Changing a minibinder against a lipocalin-like protein

The target is a lipocalin-like domain-containing protein from Bacteria candidate phyla.

Target sequence: MSKTGDWQGTWTIDYLTWTGDRNQGVVILDDERCLSGSDALYRYSGRYTVRDRTLLCDGVEMTPANGCRVTPWGEEASACQVVLWGRRAGAAIEGMMINPGNPHLRFRMTRQTS

Starting binder: SFESLVIKFSVRYKGKNVPVSIDLVIDEDEGEIFVVVSAQGKSKTKTIPLTDDVALEIYKLLLELLQ

Structure prediction before any mutation:
Amino acid sequence: MSKTGDWQGTWTIDYLTWTGDRNQGVVILDDERCLSGSDALYRYSGRYTVRDRTLLCDGVEMTPANGCRVTPWGEEASACQVVLWGRRAGAAIEGMMINPGNPHLRFRMTRQTS
Amino acid sequence: SFESLVIKFSVRYKGKNVPVSIDLVIDEDEGEIFVVVSAQGKSKTKTIPLTDDVALEIYKLLLELLQ
Repeated sequence: MSKTGDWQGTWTIDYLTWTGDRNQGVVILDDERCLSGSDALYRYSGRYTVRDRTLLCDGVEMTPANGCRVTPWGEEASACQVVLWGRRAGAAIEGMMINPGNPHLRFRMTRQTS
Repeated sequence: SFESLVIKFSVRYKGKNVPVSIDLVIDEDEGEIFVVVSAQGKSKTKTIPLTDDVALEIYKLLLELLQ
């Protein structure tokens, strides 16, 4: 039995950027321990691990898209690396999006049922 | 809920000043601290018990500093 099966699938992600923009997007956790997704401003790519109720993604690349030229912290960059760390309760994961040395951003992921 | 702390400093290492950050997410309900240590464009992570003497002493020093 797969240890990630209960986590696999499509999730909605919500977070507030440091500059005050509300971003909502889609994150897919697949059966090969890969994370992918996008919101209106960024594309996501990385790997995930799960242990107990904890999600850890320690190397998610966020690449600006759709004319965006800044990171969620307002810094000009072609990409940034973030850590996602969160705790699951039922169909929701709440946690922190971490770009080392910058203020932490709260995120919420909610499992889609389809 | 989580508490969040970011510490940025430089260390003198092999004759160079190296910028370092330590990012902490504190989960008091589970009694754990998630730690990210970063330098030179690289990071390492670890979860440690909040009741660990080292973690508690760092937390106490930070509280004193933030007063």

Every structure and outcome here is computed rather than measured, with the effect of each change inferred from a prediction.

What happens if the binder takes Lys8 to Glu, Ser21 to Ala, Glu32 to Tyr and Phe34 to Arg together? Lys8 touches target Gly101, Ser21 grazes the same loop, Glu32 forms a salt bridge with target Arg87, and Phe34 covers target Leu56, Val83, Trp85 and Ile98. The mutant ranks far worse and cannot be placed reliably, so the starting design remains the incumbent. A charged arginine on that hydrophobic patch is a plausible cause, though any of the changes could contribute.

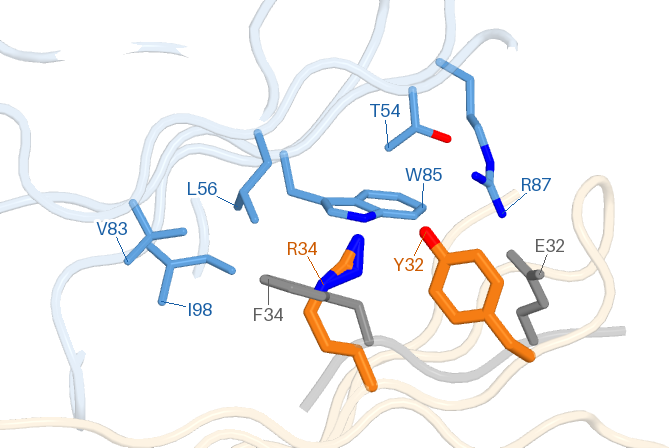
Phe34 to Arg and Glu32 to Tyr are laid onto the starting pose near target Val83, Trp85 and Arg87, with old side chains gray, new ones orange and target residues blue. These views use one predicted model apiece and draw its polar contacts as dashes; some don't hold up in repeat predictions, and the text doesn't count them.

What about changing binder Asp52 to Glu, in a loop with no lasting target contact? The predicted effect is positive, and this mutant becomes the incumbent. Glutamate makes no lasting contact either, so the interface does not explain the gain.

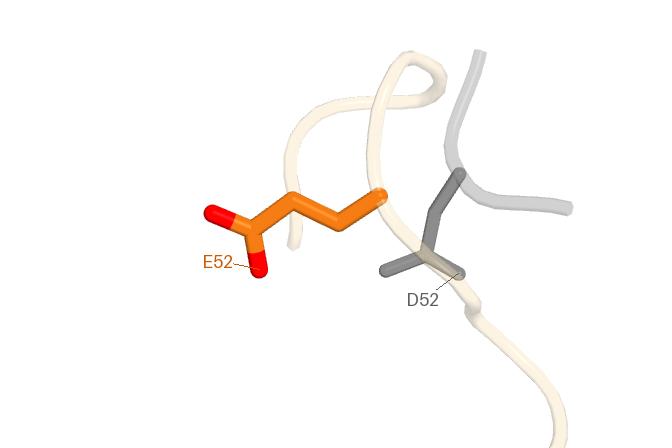
Asp52 to Glu is shown with no target residue close enough to draw.

Binder Ser43, on the fourth strand, only brushes target Pro100. How does Ser43 to His fare? It is predicted to boost binding and is carried forward. The histidine hydrogen-bonds to target Asp58 and rests against target Val83, suggesting that a larger, polar ring suits a spot where an acid adjoins a hydrophobic surface.

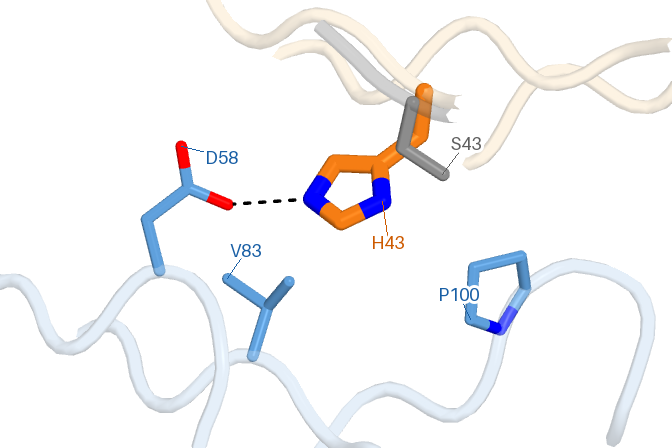
Ser43 to His is shown with target Asp58, Val83 and Pro100.

On the binder's second strand, Asp23 lies against target Ile98, Pro100 and His104, hydrogen-bonding to that histidine and the backbone of target Gly101. What does Asp23 to Asn do? The mutant ranks worse and is dropped. Asparagine keeps both bonds and adds one to the backbone of target Asn102, but loses Pro100, while binder Phe2 and Val6 also give up some contact. Aspartate's charge may matter more than an extra hydrogen bond.

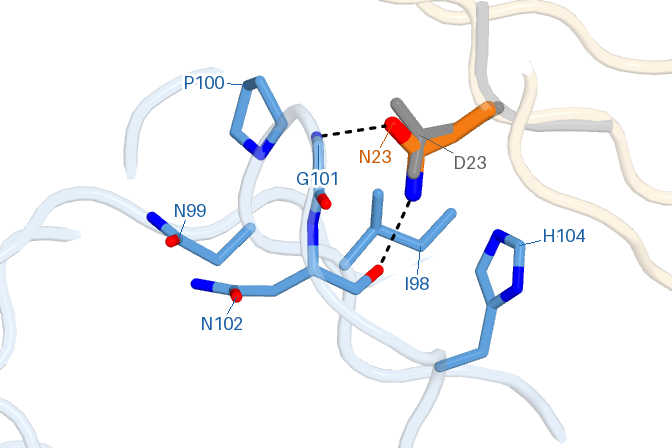
Asp23 to Asn is shown with the target stretch from Ile98 to His104.

What follows from Ser4 to Pro, where the binder's first strand touches and hydrogen-bonds to target His104? The predicted effect is strongly negative, and serine stays. Proline contacts target Met96 and His104 but lacks the hydrogen bond. That loss, or proline's poor fit in a strand, probably outweighs the new contacts that binder His43 and Thr45 make with target Asp58.

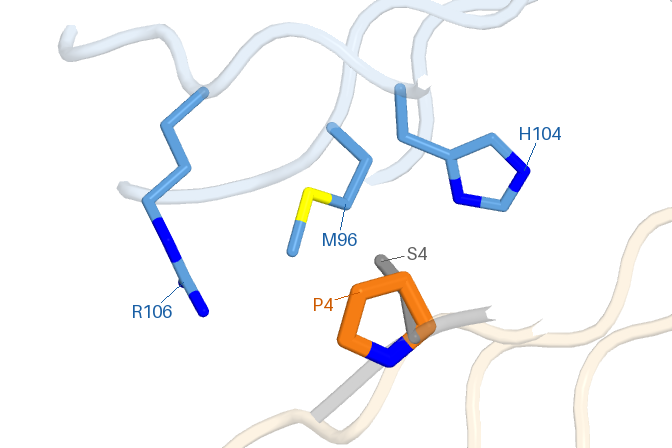
Ser4 to Pro is shown with target Met96, His104 and Arg106.

Binder Ser21 skims target Pro100 and Gly101 from the second strand. Where does Ser21 to Thr rank? It comes out about level, and the incumbent stands. Threonine settles against Gly101 and binder Lys8 gains a bond to that glycine's backbone, but binder Asp23 loses contact with Pro100. These shifts may cancel out.

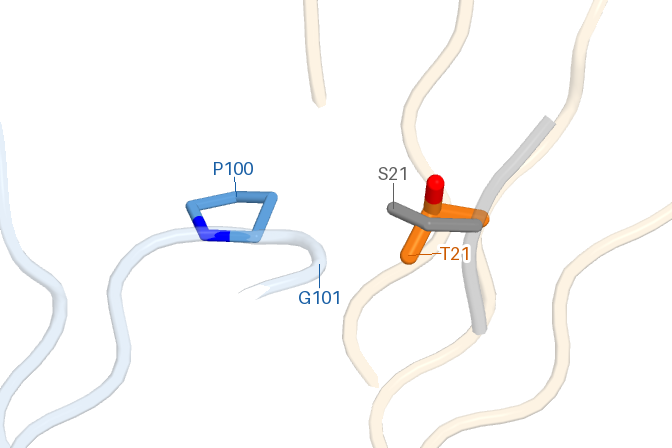
Ser21 to Thr is shown with target Pro100 and Gly101.

What if the binder combines Leu5 to Lys, Asp29 to Val, Glu30 to Ser and Phe34 to Ile? Leu5 grazes target His104, and loop residue Asp29 has no regular partner. Glu30 pairs with target Arg53 and touches target Arg87, while Phe34 covers the hydrophobic patch from the third strand. The combination is predicted to improve binding and becomes the incumbent.

Binder Val29 now leans on target Arg87, Ser30 lets go, Lys5 remains peripheral, and Ile34 keeps only target Trp85. Elsewhere, binder Phe2 trades target Arg87 for Glu94 and Met96, and binder Lys8 bonds to the backbone of target Gly101. Binder Glu32 loses its bridge to Arg87, and binder His43 loses target Val83. The sheet may sit better overall, but no single change can take the credit.

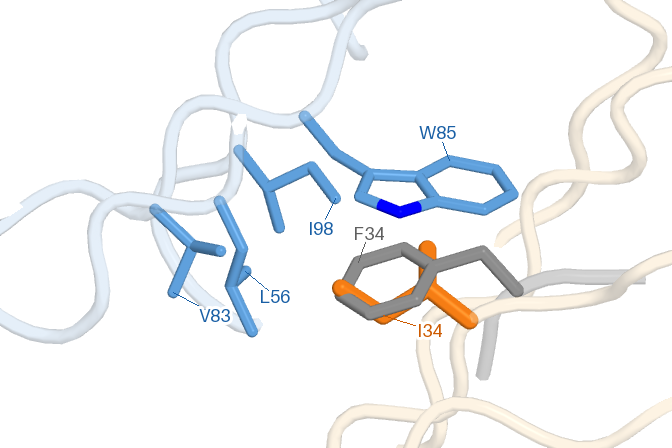
Phe34 to Ile is shown with target Leu56, Val83, Trp85 and Ile98.

How does the binder respond to Ser4 to Pro, Asp23 to Asn, Ile33 to Val and Tyr59 to Met? Ser4 and Asp23 both bond to target His104, Ile33 skims target Trp85, and Tyr59, in the helix, has no regular contact. This mutant ranks far worse and is set aside. Pro4 touches target Met96 and His104, and Asn23 bonds to the target loop's backbone, but neither bonds to the histidine. Val33 and Met59 make no lasting contact. The first two changes are the likely cause, since each ranks worse alone.

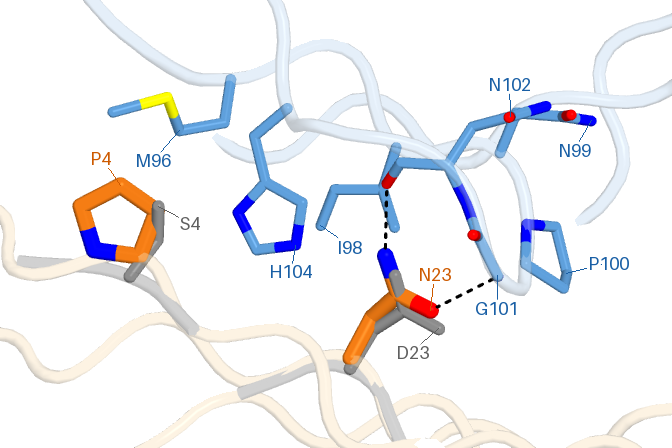
Asp23 to Asn and Ser4 to Pro are shown with target Met96, Gly101, Asn102 and His104.

Binder Thr47 meets target Trp85 from the fourth strand. What comes of Thr47 to Ser? The predicted effect is roughly neutral, and threonine is retained. Serine still meets the tryptophan, so the methyl group appears to add little.

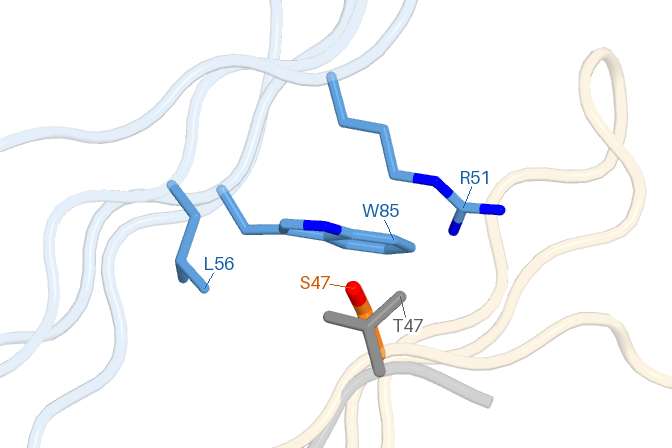
Thr47 to Ser is shown with target Arg51, Leu56 and Trp85.

And Ser1 to Asn, Phe2 to Val, Asp23 to Glu and Ile26 to Met in the binder? Ser1 has no regular partner, Ile26 brushes target Trp85, and Asp23 holds the loop around target Gly101. Phe2 lies across target Trp85, Glu94, Gly95 and Met96, with a backbone hydrogen bond to target Arg106. These changes are predicted to impair binding severely and are discarded. No dependable complex emerges, so we can only infer that valine may be too small, or glutamate too long despite its charge.

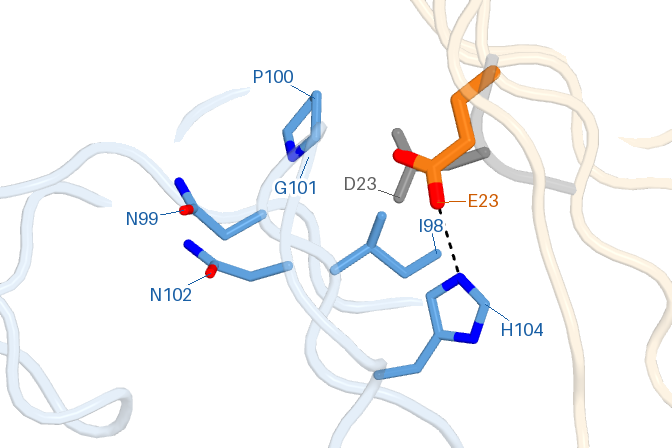
Asp23 to Glu is shown with target Ile98, Pro100, Gly101 and His104.

What does Asp23 to Gln do alone, given the binder aspartate's bonds to target Gly101 and His104? It ranks far worse, and aspartate stays. Glutamine bonds to the backbone of target Asn99, Gly101 and Asn102 but no longer to His104, and binder Phe2 loses its bond to target Arg106. A side chain both neutral and longer probably disturbs the fit.

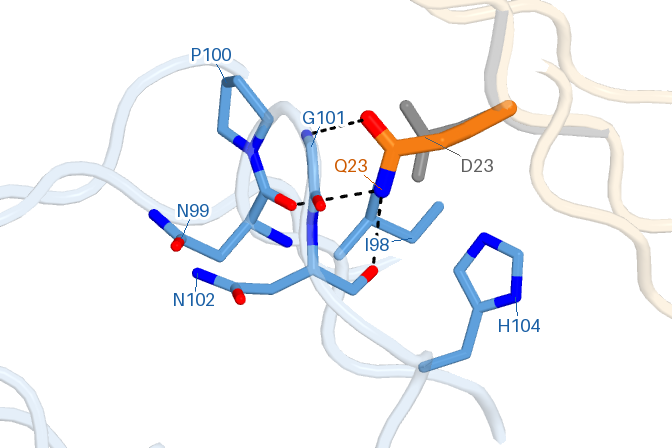
Asp23 to Gln is shown with target Asn99, Gly101, Asn102 and His104.

What should we expect from binder Lys5 to Asn, Lys8 to Leu, Glu32 to Gln and Val36 to Arg? Lys5 grazes target His104, Lys8 bonds to target Gly101, Glu32 now pairs with target Arg51 and touches target Trp85, and Val36 meets target Ile98. The predicted effect is strongly negative, with no credible placement, so the incumbent holds. Lost polar contacts and a charge against isoleucine are both possible reasons.

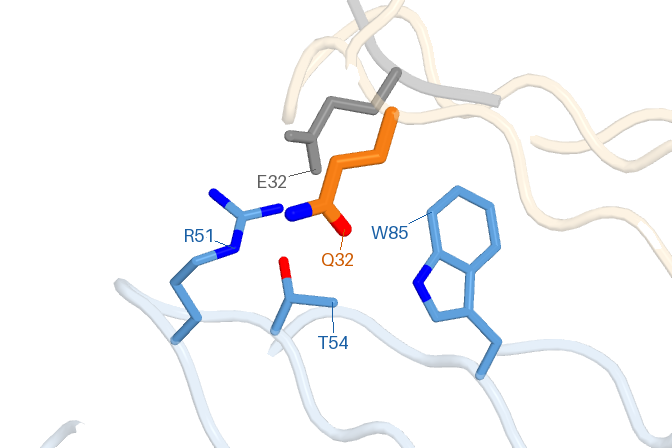
Glu32 to Gln is laid onto the incumbent's pose near target Arg51, Thr54 and Trp85.

How do Ser21 to Thr, Val36 to Phe, Ser38 to Tyr and His43 to Phe work together? Both binder serines skim target Pro100, Val36 touches target Ile98, and His43 bonds to target Asp58. The mutant ranks far worse, has no trustworthy bound arrangement and is dropped. Since Ser21 to Thr alone is about neutral, suspicion falls on the aromatic rings, which may crowd the interface and which remove histidine's hydrogen bond.

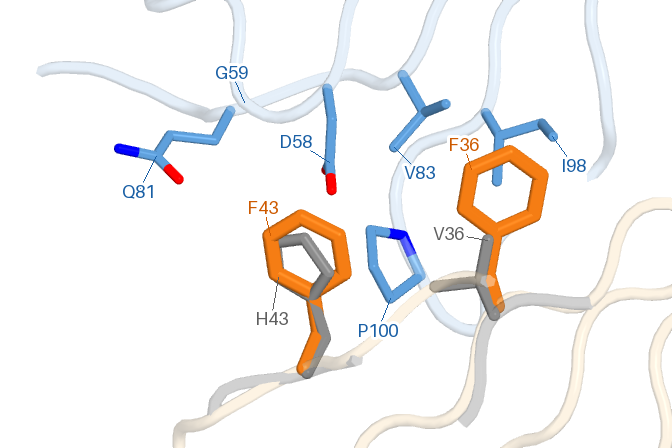
His43 to Phe and Val36 to Phe are laid onto the incumbent's pose near target Asp58, Val83 and Ile98.

What of binder Asp23 to Lys, Ile26 to Met, Ser38 to Thr and Thr45 to Val? Asp23 bonds to target Gly101 and His104, Ile26 and Ser38 hardly reach the target, and Thr45 hydrogen-bonds to target Asp58. The set is predicted to diminish binding greatly and is not kept. Its position on the target is uncertain, but reversing the charge at 23 and removing the hydroxyl at 45 are reasonable suspects.

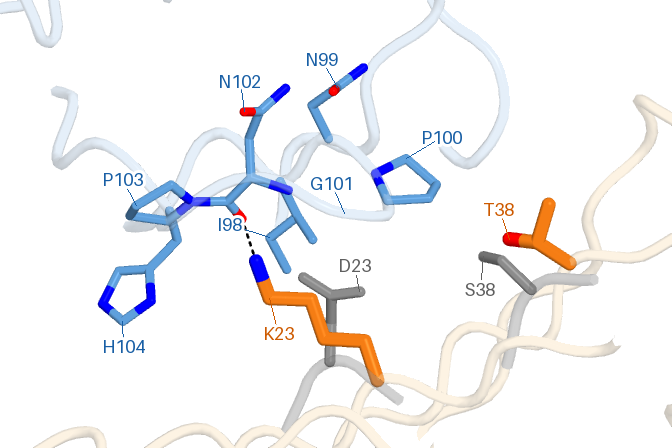
Asp23 to Lys and Ser38 to Thr are shown with the target stretch from Ile98 to His104.

Binder Phe2 spreads over target Trp85 and the stretch from Glu94 to Met96. How does Phe2 to His compare? It ranks worse, leaving the incumbent in place. Histidine keeps Trp85 and Met96 and hydrogen-bonds to target Arg106, but loses target Glu94 and Gly95, while binder Val25 and Val36 leave target Ile98. The smaller, more polar ring seems to cover this surface less well.

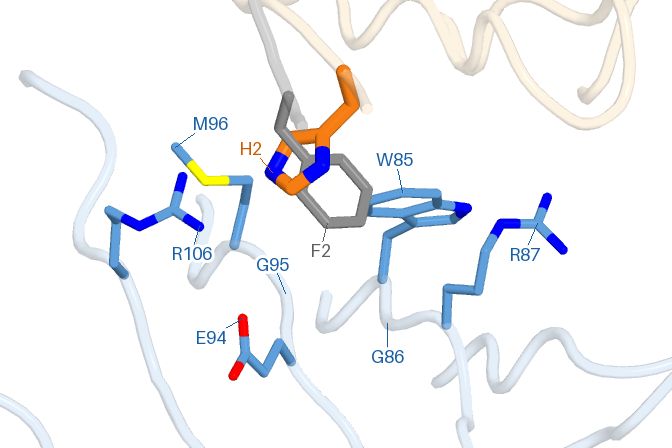
Phe2 to His is shown with target Trp85, Glu94, Gly95, Met96 and Arg106.

On the second strand, binder Asp27 touches target Trp85 and forms a salt bridge with target Arg87. What does Asp27 to Phe bring? The predicted effect is strongly negative, and the change is rejected. The mutant cannot be positioned with confidence, which suggests that pairing with the arginine is worth more than offering the tryptophan another ring.

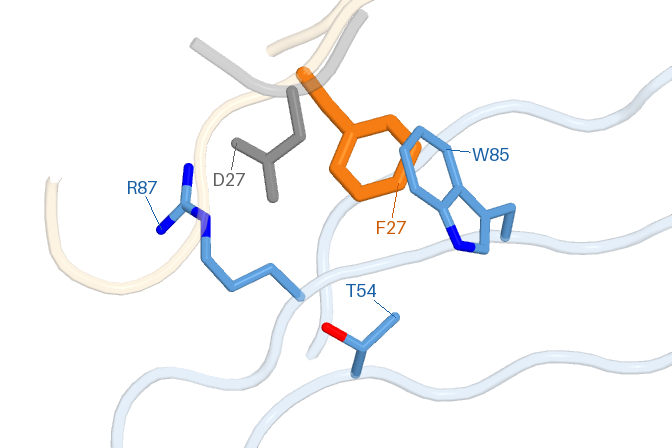
Asp27 to Phe is laid onto the incumbent's pose near target Thr54, Trp85 and Arg87.

The best design overall carries Leu5 to Lys, Asp29 to Val, Glu30 to Ser, Phe34 to Ile, Ser43 to His and Asp52 to Glu. It ranks far better than the start, and its interface is predicted with confidence.

Final binder: SFESKVIKFSVRYKGKNVPVSIDLVIDEVSGEIIVVVSAQGKHKTKTIPLTEDVALEIYKLLLELLQ

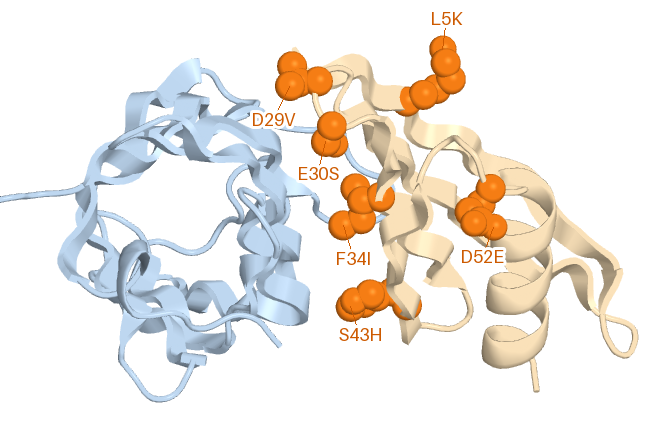
The final complex is shown with the target pale blue, the binder pale orange and the side chains that differ from the start as orange spheres.

So what does this target want? The predictions favor a binder sheet that covers target Trp85, Met96 and Ile98 with Phe2 and the modest hydrophobic side chains of Val25, Ile34 and Val36. Around them, they favor short polar partners: binder Ser4 and Asp23 for target His104 and its loop, and binder Asp27 for target Arg87. They also favor binder His43 as a partner for target Asp58. Binder Lys8, Glu32 and Thr45 add polar contacts, though none is tested alone, while positions 21 and 47 accept serine or threonine.

The predictions argue against proline at binder position 4, histidine at 2, an amide at 23 and phenylalanine at 27. Less certainly, because the evidence comes from combined changes, they also discourage longer charged residues at 23, arginine at 34 or 36, and a cluster of aromatic rings at 36, 38 and 43.